Side chain swaps in a minibinder for a Cohaesibacter ASCH domain

The target was an ASCH domain-containing protein from Cohaesibacter, and the sequence used may represent just one domain of it.

Target sequence: MTKLTAATQAFFDAYLDTLSLQQREAMACRHVAADYFCADEVNANLCADLVLRDEKRASCGLAYWVDSGQERMPQVGDLLIVQNWNRNPVALVELIAVDRLPFRAIDADFAAAEGEGDKSYTWWRAVHWDFFAKEFEEIGGAMRDDVEIITERFRRLWPAA

The site combined a hydrophobic patch (F37, L80, L95), exposed aromatics (Y36, W65, W85, F131) and charged residues, including D35, E71, R87 and a helical stretch from K134 to E138. The binder, 88 residues long, met this surface with its N-terminal loop and parts of three helices.

Starting binder: EAGYNGTERRIFIAIIILEKAFRKVKKADPDEADEVREKALKRLRRFGYGKDKKLLKEIKKEIKKQFPDDKEAQKFMIDILEELEKEN

In silico complex, binder last:
């Protein structure tokens, strides 16, 4: 696992400094990662801003990455320090739900929670189908409605509301 | 341009692209090697890899980790990433 940069660690420490000793000790046991969303500057910065505004409260990805052993299975209680494209920390989020389901089973409530575009299912499905299809071009296989997706729902811990 | 996190996924995708290219070069006639290399560079460019210098460093690090005893593979893959980096 990549260690946090000094700036990202300072951001996390600022949050920890708001906690009681007991709360801070509980947070010390959590898995912590830092990353930006998406794969390009415009969308990564947009998604970080959406998280900061509590409009983006979910994310998802192909189960392939976990099933192939390349990524750890996300767990409720995991912490993510959301970064912008330049790797500056923007928000700290906590996973509050993790699910695995076929792509066709993802619904309008999840699309709204992901908070992107016009927040509609129609927009969400088209964009995510295209994105996952591009991943399949490289990993092998093809995008289908029954492809397994891991969904994550999260809440923002920092900055405080 | 979907909105989900994936820096680790992007690292692995880059390595898949580069390893496929290396395997093709090893099987191809020498005259085709430049074309294979250029196609890999175009794919990485299309996925925006040249725009994140820290990601490129992480990919190079992961290449050395995954191919510790294959210096030919390392050189091939890292040379492509360095060319992409120079473009940006």
């Amino acid at each position: 696992m990549t260690k946090l940069t000094a700036a990202t660690q300072a951001f996390f420490d600022a949050y920890l400094d708001t906690l009681s000793l007991q709360q801070r000790e509980a947070m010390a046991c959590r898995h912590v990662a830092a990353d930006y969303f998406c794969a390009d500057e415009v969308n990564a910065n947009l998604c970080a801003d959406l998280v900061l505004r509590d409009e983006k409260r979910a994310s998802c990805g192909l189960a392939y990455w976990v099933d192939s052993g390349q990524e750890r299975m996300p767990q409720v209680g995991d912490l993510l320090i959301v970064q912008n494209w330049n790797r500056n920390p923007v928000a700290l989020v906590e996973l509050i739900a993790v699910d695995r389901l076929p792509f066709r089973a993802i619904d309008a409530d999840f699309a709204a929670a992901e908070g992107e575009g016009d927040k509609s299912y129609t927009w969400w499905r088209a964009v995510h189908w295209d994105f996952f299809a591009k991943e399949f071009e490289e990993i092998g296989g093809a995008m289908r409605d029954d492809v397994e997706i891991i969904t994550e729902r999260f809440r923002r811990l920092w900055p405080a509301a | 341009e979907a909105g989900y996190n994936g820096t680790e996924r992007r690292i692995f995708i880059a390595i898949i692209i580069l390893e496929k290219a290396f395997r093709k070069v090893k099987k191809a006639d020498p005259d085709e090697a430049d074309e294979v290399r250029e196609k890999a560079l175009k794919r990485l460019r299309r996925f925006g890899y040249g725009k994140d210098k820290k990601l490129l460093k992480e990919i190079k690090k992961e290449i050395k980790k995954q191919f510790p005893d294959d210096k030919e593979a390392q050189k091939f893959m890292i040379d492509i990433l360095e060319e992409l980096e120079k473009e940006n």

Every structure and binding effect described here was computed, and none was measured. Each candidate was built from, and compared with, the best design up to that point, called the parent sequence.

1. The swaps E1->Q and Y4->V, both in the binder's N-terminal loop, gave a predicted gain. E1 had only grazed the target, whereas Q1 formed a backbone hydrogen bond with target C60. Y4 had lain against target C60 and F131, with hydrogen bonds to E135 and the C38 backbone. V4 instead sat against target D35, F37 and L80. An aliphatic side chain plausibly suited that largely greasy patch, though the two swaps were not tested apart. Both were carried forward.

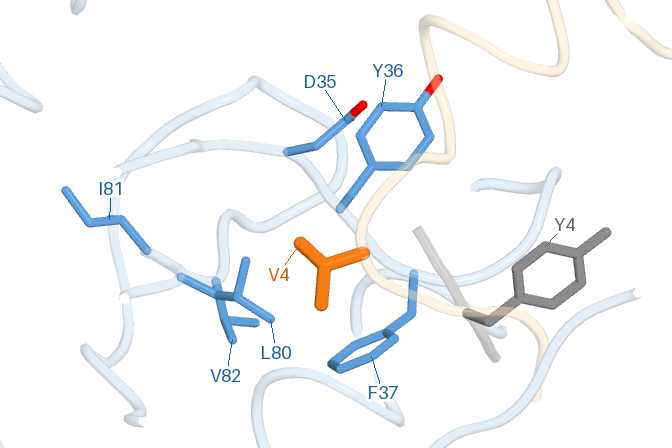
Y4->V near target D35, F37 and L80, with the old binder laid onto the new pose, the old side chain gray, the new one orange and target residues blue. These views use one predicted model apiece and draw its polar contacts as dashes; the text goes by what most predictions agree on, which may be fewer bonds.

2. Q1->S, made alone, ranked higher. Serine retained the backbone bond to target C60, settled against F37 and added hydrogen bonds from its backbone to target E114, E116 and H128. Next door, binder A2 reached target F132. A smaller side chain probably let the tip of the chain tuck in among these polar partners. S1 joined the parent sequence.

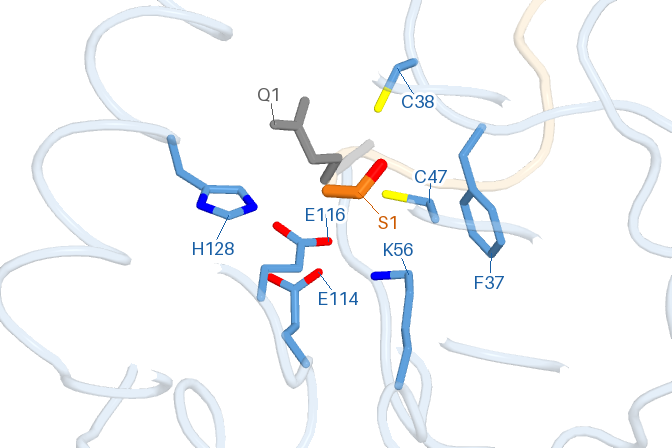
Q1->S with target F37, E114, E116 and H128.

3. Combining N5->S, G6->A and K54->R produced a large predicted loss. N5 and G6, where the loop entered the first helix, had each made a backbone hydrogen bond with target Y36. Neither S5 nor A6 did, and binder S1 also lost its bond to target C60. In the third helix, R54 remained beside the like-charged target R87, much as lysine had. The turn may have depended on backbone shapes that glycine and asparagine adopt easily, but no single swap could be blamed. All three were dropped.

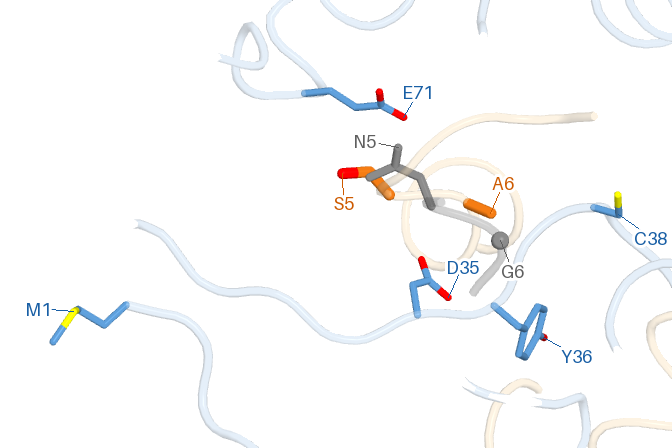
G6->A and N5->S beside target D35, Y36 and E71.

4. The candidate carrying A2->S, V4->M and T7->S was superior by the score. S2 stayed on target F131 but left F132. M4 held on to target F37 and L80 while giving up D35 and Y36, a fitting setting for a flexible, nonpolar side chain. Early in the first helix, S7 preserved threonine's hydrogen bonds to target D35 and added one to R87. The set came out ahead even though binder S1 lost its bond to target C60, and all three swaps were kept, with the credit undivided.

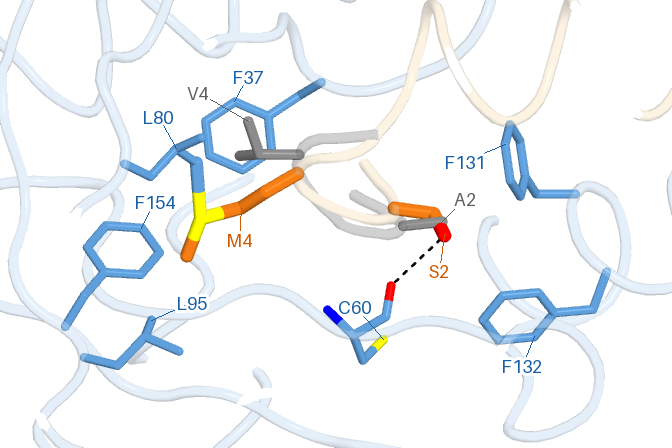
V4->M and A2->S among target F37, L80, L95 and F131.

5. S2->T with R43->M was computed to be strongly unfavorable. T2 added contact with target F132 to the existing one with F131. In the second helix, R43 had formed a salt bridge with target E138, while uncharged M43 found no lasting partner. Binder I17 and K20 also lost their hold on E138. Weakened contact around that glutamate seemed the likelier cause, although the threonine could have contributed. The parent sequence stood.

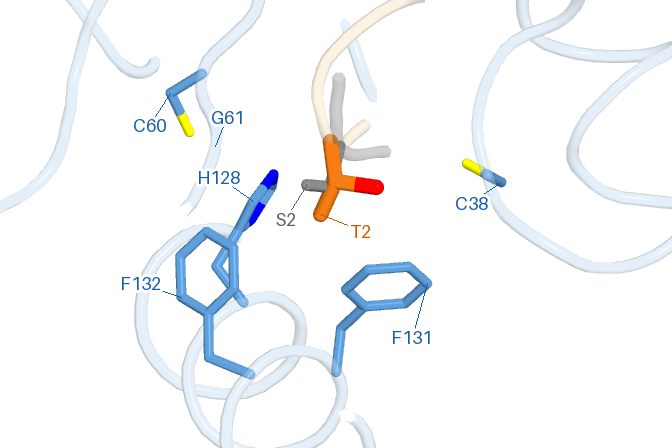
S2->T near target H128, F131 and F132.

6. R9->N and R10->W, neighbors in the first helix, ranked far lower. R9 had rested on target W65 and formed a salt bridge with E71. R10 had hydrogen-bonded to target Y36 and lain against Y36, A39 and W85. Arginine suits such surroundings because it offers both a long stem for packing and a charged tip. The candidate could not be placed reliably on the target, so its new contacts were unknown, and it was discarded.

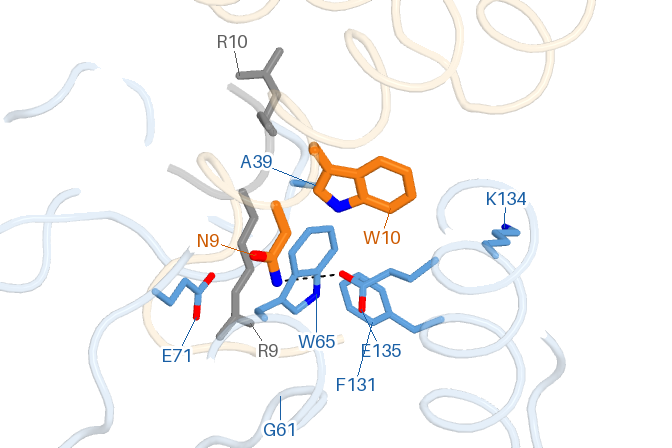
R9->N and R10->W with target A39, W65 and E71.

7. E8->L, R10->N and F47->H together left the ranking essentially unchanged. L8 removed a negative charge close to target E71 and kept the backbone bond to D35. N10 still hydrogen-bonded to target Y36 and added a bond to the A39 backbone, but no longer lay against Y36 or W85. In the second helix, H47 leaned on target E138 as phenylalanine had, and also hydrogen-bonded to it. Gains and losses may have cancelled, or each may have been small. None was adopted.

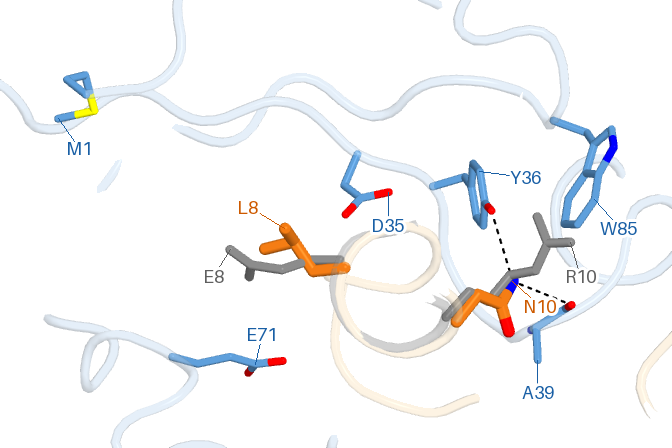
R10->N and E8->L near target D35, Y36, A39, E71 and W85.

8. On its own, R9->L was expected to hurt badly. Leucine could in principle pack on target W65, but it could not replace the salt bridge to E71, and again no dependable binding pose emerged. This single swap suggested that the reach and charge of arginine mattered here, and that losing R9 could have been enough to explain candidate 6. R9 stayed.

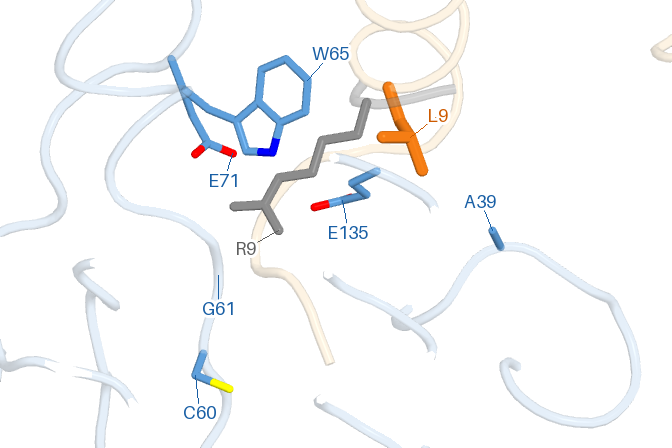
R9->L with target W65, E71 and E135.

9. I16->F, farther along the first helix, was far inferior by the score. Both side chains touched target I139, but with the ring in place, binder I17 came away from target E138 and K20 lost its hydrogen bond to that residue's backbone. The bulkier group may have nudged this end of the helix off the target. A new bond from binder N5 to target E71 was among the changes elsewhere, but the swap was not kept.

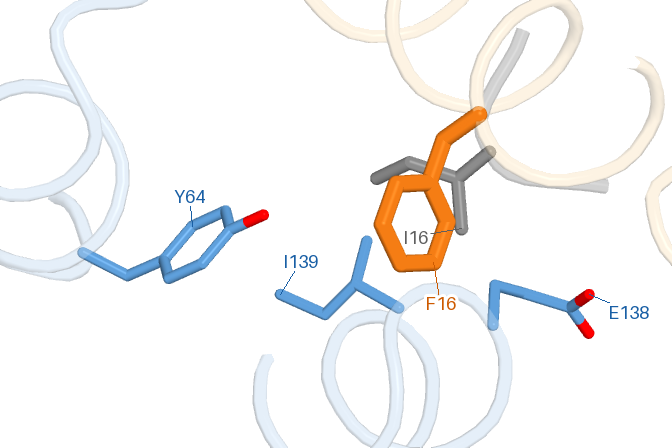
I16->F beside target Y64, E138 and I139.

10. A large predicted loss followed S2->A and I16->Y. A2 touched target F131 and F132, as it had in an earlier parent sequence. Y16 remained on target I139, while binder I17 and K20 once more let go of E138. The resemblance to candidate 9 pointed to the aromatic ring at position 16, without clearing the alanine. Both swaps were set aside.

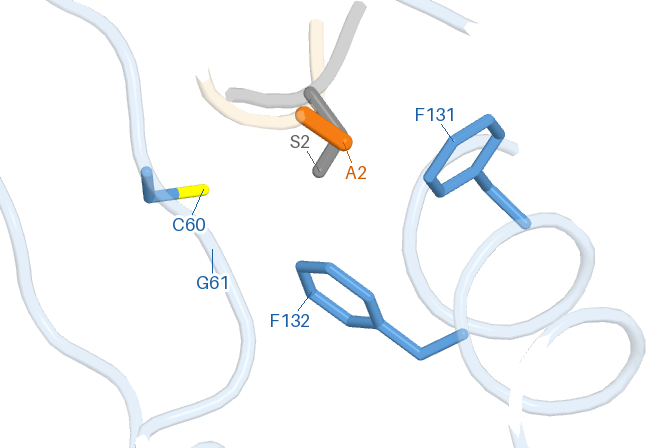
S2->A near target C60, F131 and F132.

11. The second-helix pair R46->Y and F47->H was computed to be favorable. R46 had made no consistent contact, whereas Y46 lay against target K134 and E137 and hydrogen-bonded to E137. H47 extended phenylalanine's packing from target E138 to K134 and added a hydrogen bond to E138. Polar rings can cover the carbon stems of lysine and glutamate while bonding to an acidic tip. H47 had also appeared in the neutral candidate 7, hinting that tyrosine or the pairing mattered, but neither was isolated. Both entered the parent sequence.

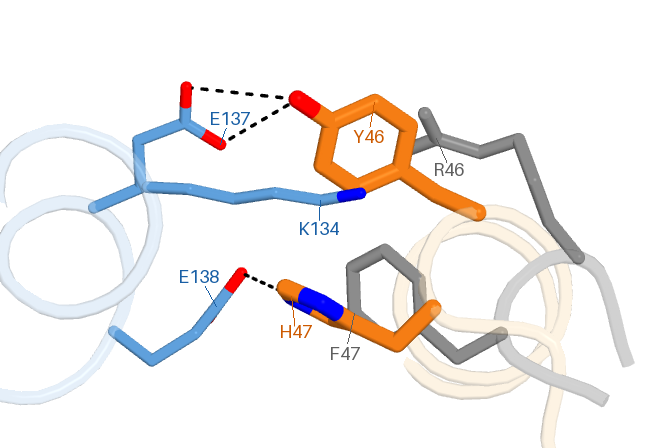
F47->H and R46->Y against target K134, E137 and E138.

12. F12->L with I13->L made no appreciable difference to the score. In the middle of the first helix, L12 took over phenylalanine's contacts with target W65 and Q70, and L13 matched isoleucine's with W65 and E138. Binder I16 also reached W65. This surface appeared to accept more than one hydrophobic shape. The parent sequence was retained.

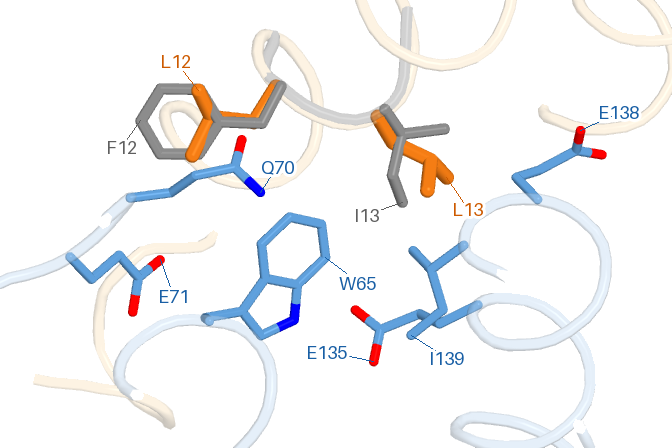
I13->L and F12->L around target W65, Q70 and E138.

13. The trio I17->L, R43->N and H47->N ranked lower. L17 only brushed target E138, where isoleucine had packed. N43 offered a hydrogen bond to E138 in place of salt bridges to E137 and E138, and N47 made no stable contact. Binder Y46, though unchanged, also lost target K134 and E137. The short, neutral asparagines probably could not maintain this network, though the leucine may have shared the blame. The swaps were rejected.

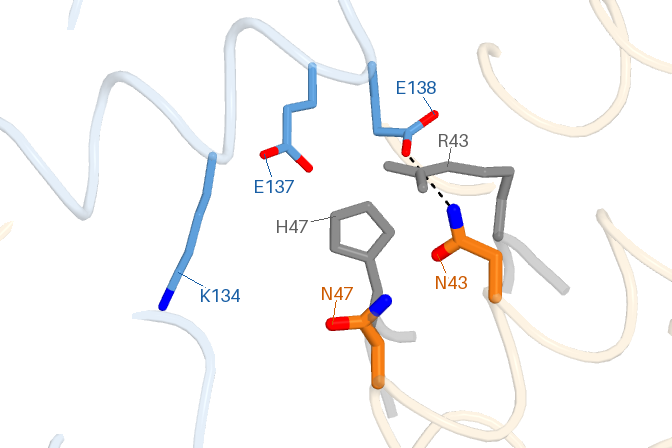
R43->N and H47->N facing target K134, E137 and E138.

14. K54->L, in the third helix, was computed to be about neutral. Lysine had been only marginally in touch with target N86 and R87. Leucine packed against R87, but binder S7 lost its hydrogen bond to that same arginine, possibly an even trade. K54 was left in place.

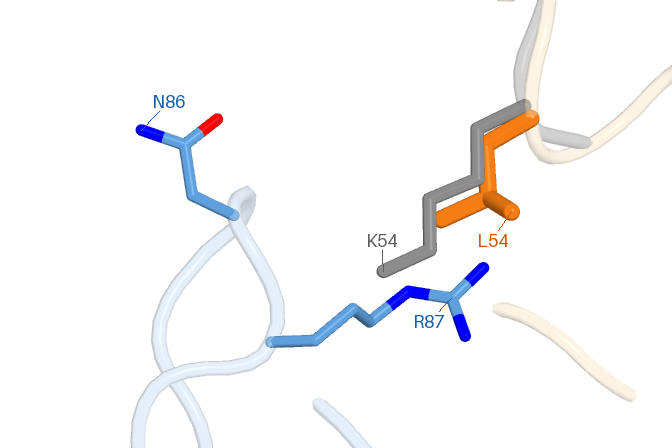
K54->L beside target N86 and R87.

15. G3->Y, M4->K and R10->Y added up to a large predicted loss. Y3 reached target F131 but lacked glycine's backbone bond to C60. K4 brought a charge to the hydrophobic patch, retaining target L80 while losing F37 and L95. Y10 kept target A39 but gave up Y36 and W85. Binder N5 and E8 also lost contacts with target E71 and D35, respectively. Any of the three swaps could have been costly, and none was carried forward.

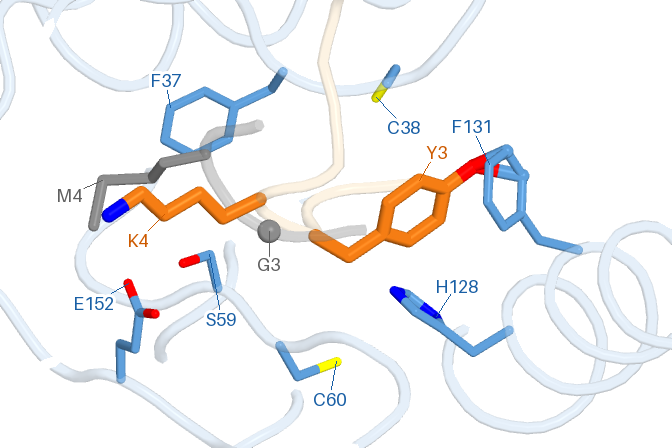
M4->K and G3->Y near target F37, C60 and F131.

The best design overall was candidate 11, which differed from the start by E1->S, A2->S, Y4->M, T7->S, R46->Y and F47->H. It ranked far higher than the starting binder, and its interface was predicted with confidence.

Final binder: SSGMNGSERRIFIAIIILEKAFRKVKKADPDEADEVREKALKRLRYHGYGKDKKLLKEIKKEIKKQFPDDKEAQKFMIDILEELEKEN

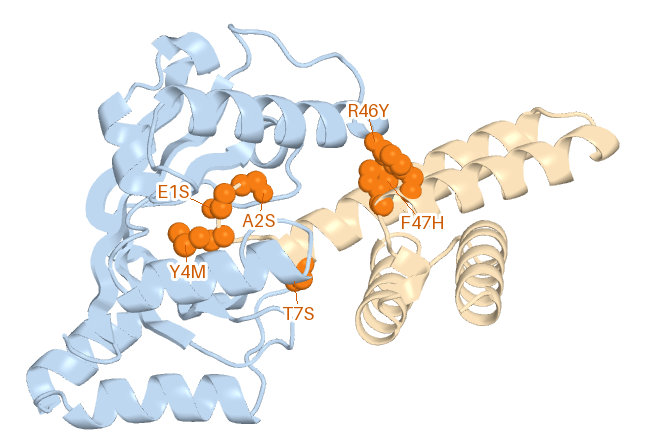
The final complex, with the target pale blue, the binder pale orange and side chains that differ from the start shown as orange spheres.

For this target, the predictions favored a close-fitting N-terminal loop: a small residue at binder position 1, G3 and G6 bonding through the backbone to target C60 and Y36, and a nonpolar side chain such as M4 on target F37, L80 and L95. In the first helix they favored a hydroxyl at position 7 for target D35, hydrophobic residues at 12 and 13 on target W65, and most clearly R9, spanning target W65 and E71. Around target K134, E137 and E138, they favored binder I17, a positive R43 and the polar rings Y46 and H47.

The changes to avoid, by the same predictions, were replacing R9 and putting an aromatic ring at position 16. Enlarging the loop glycines, placing a charge at 4, adding a large ring at 10 or removing the charge at 43 also looked risky, though these were seen only alongside other swaps.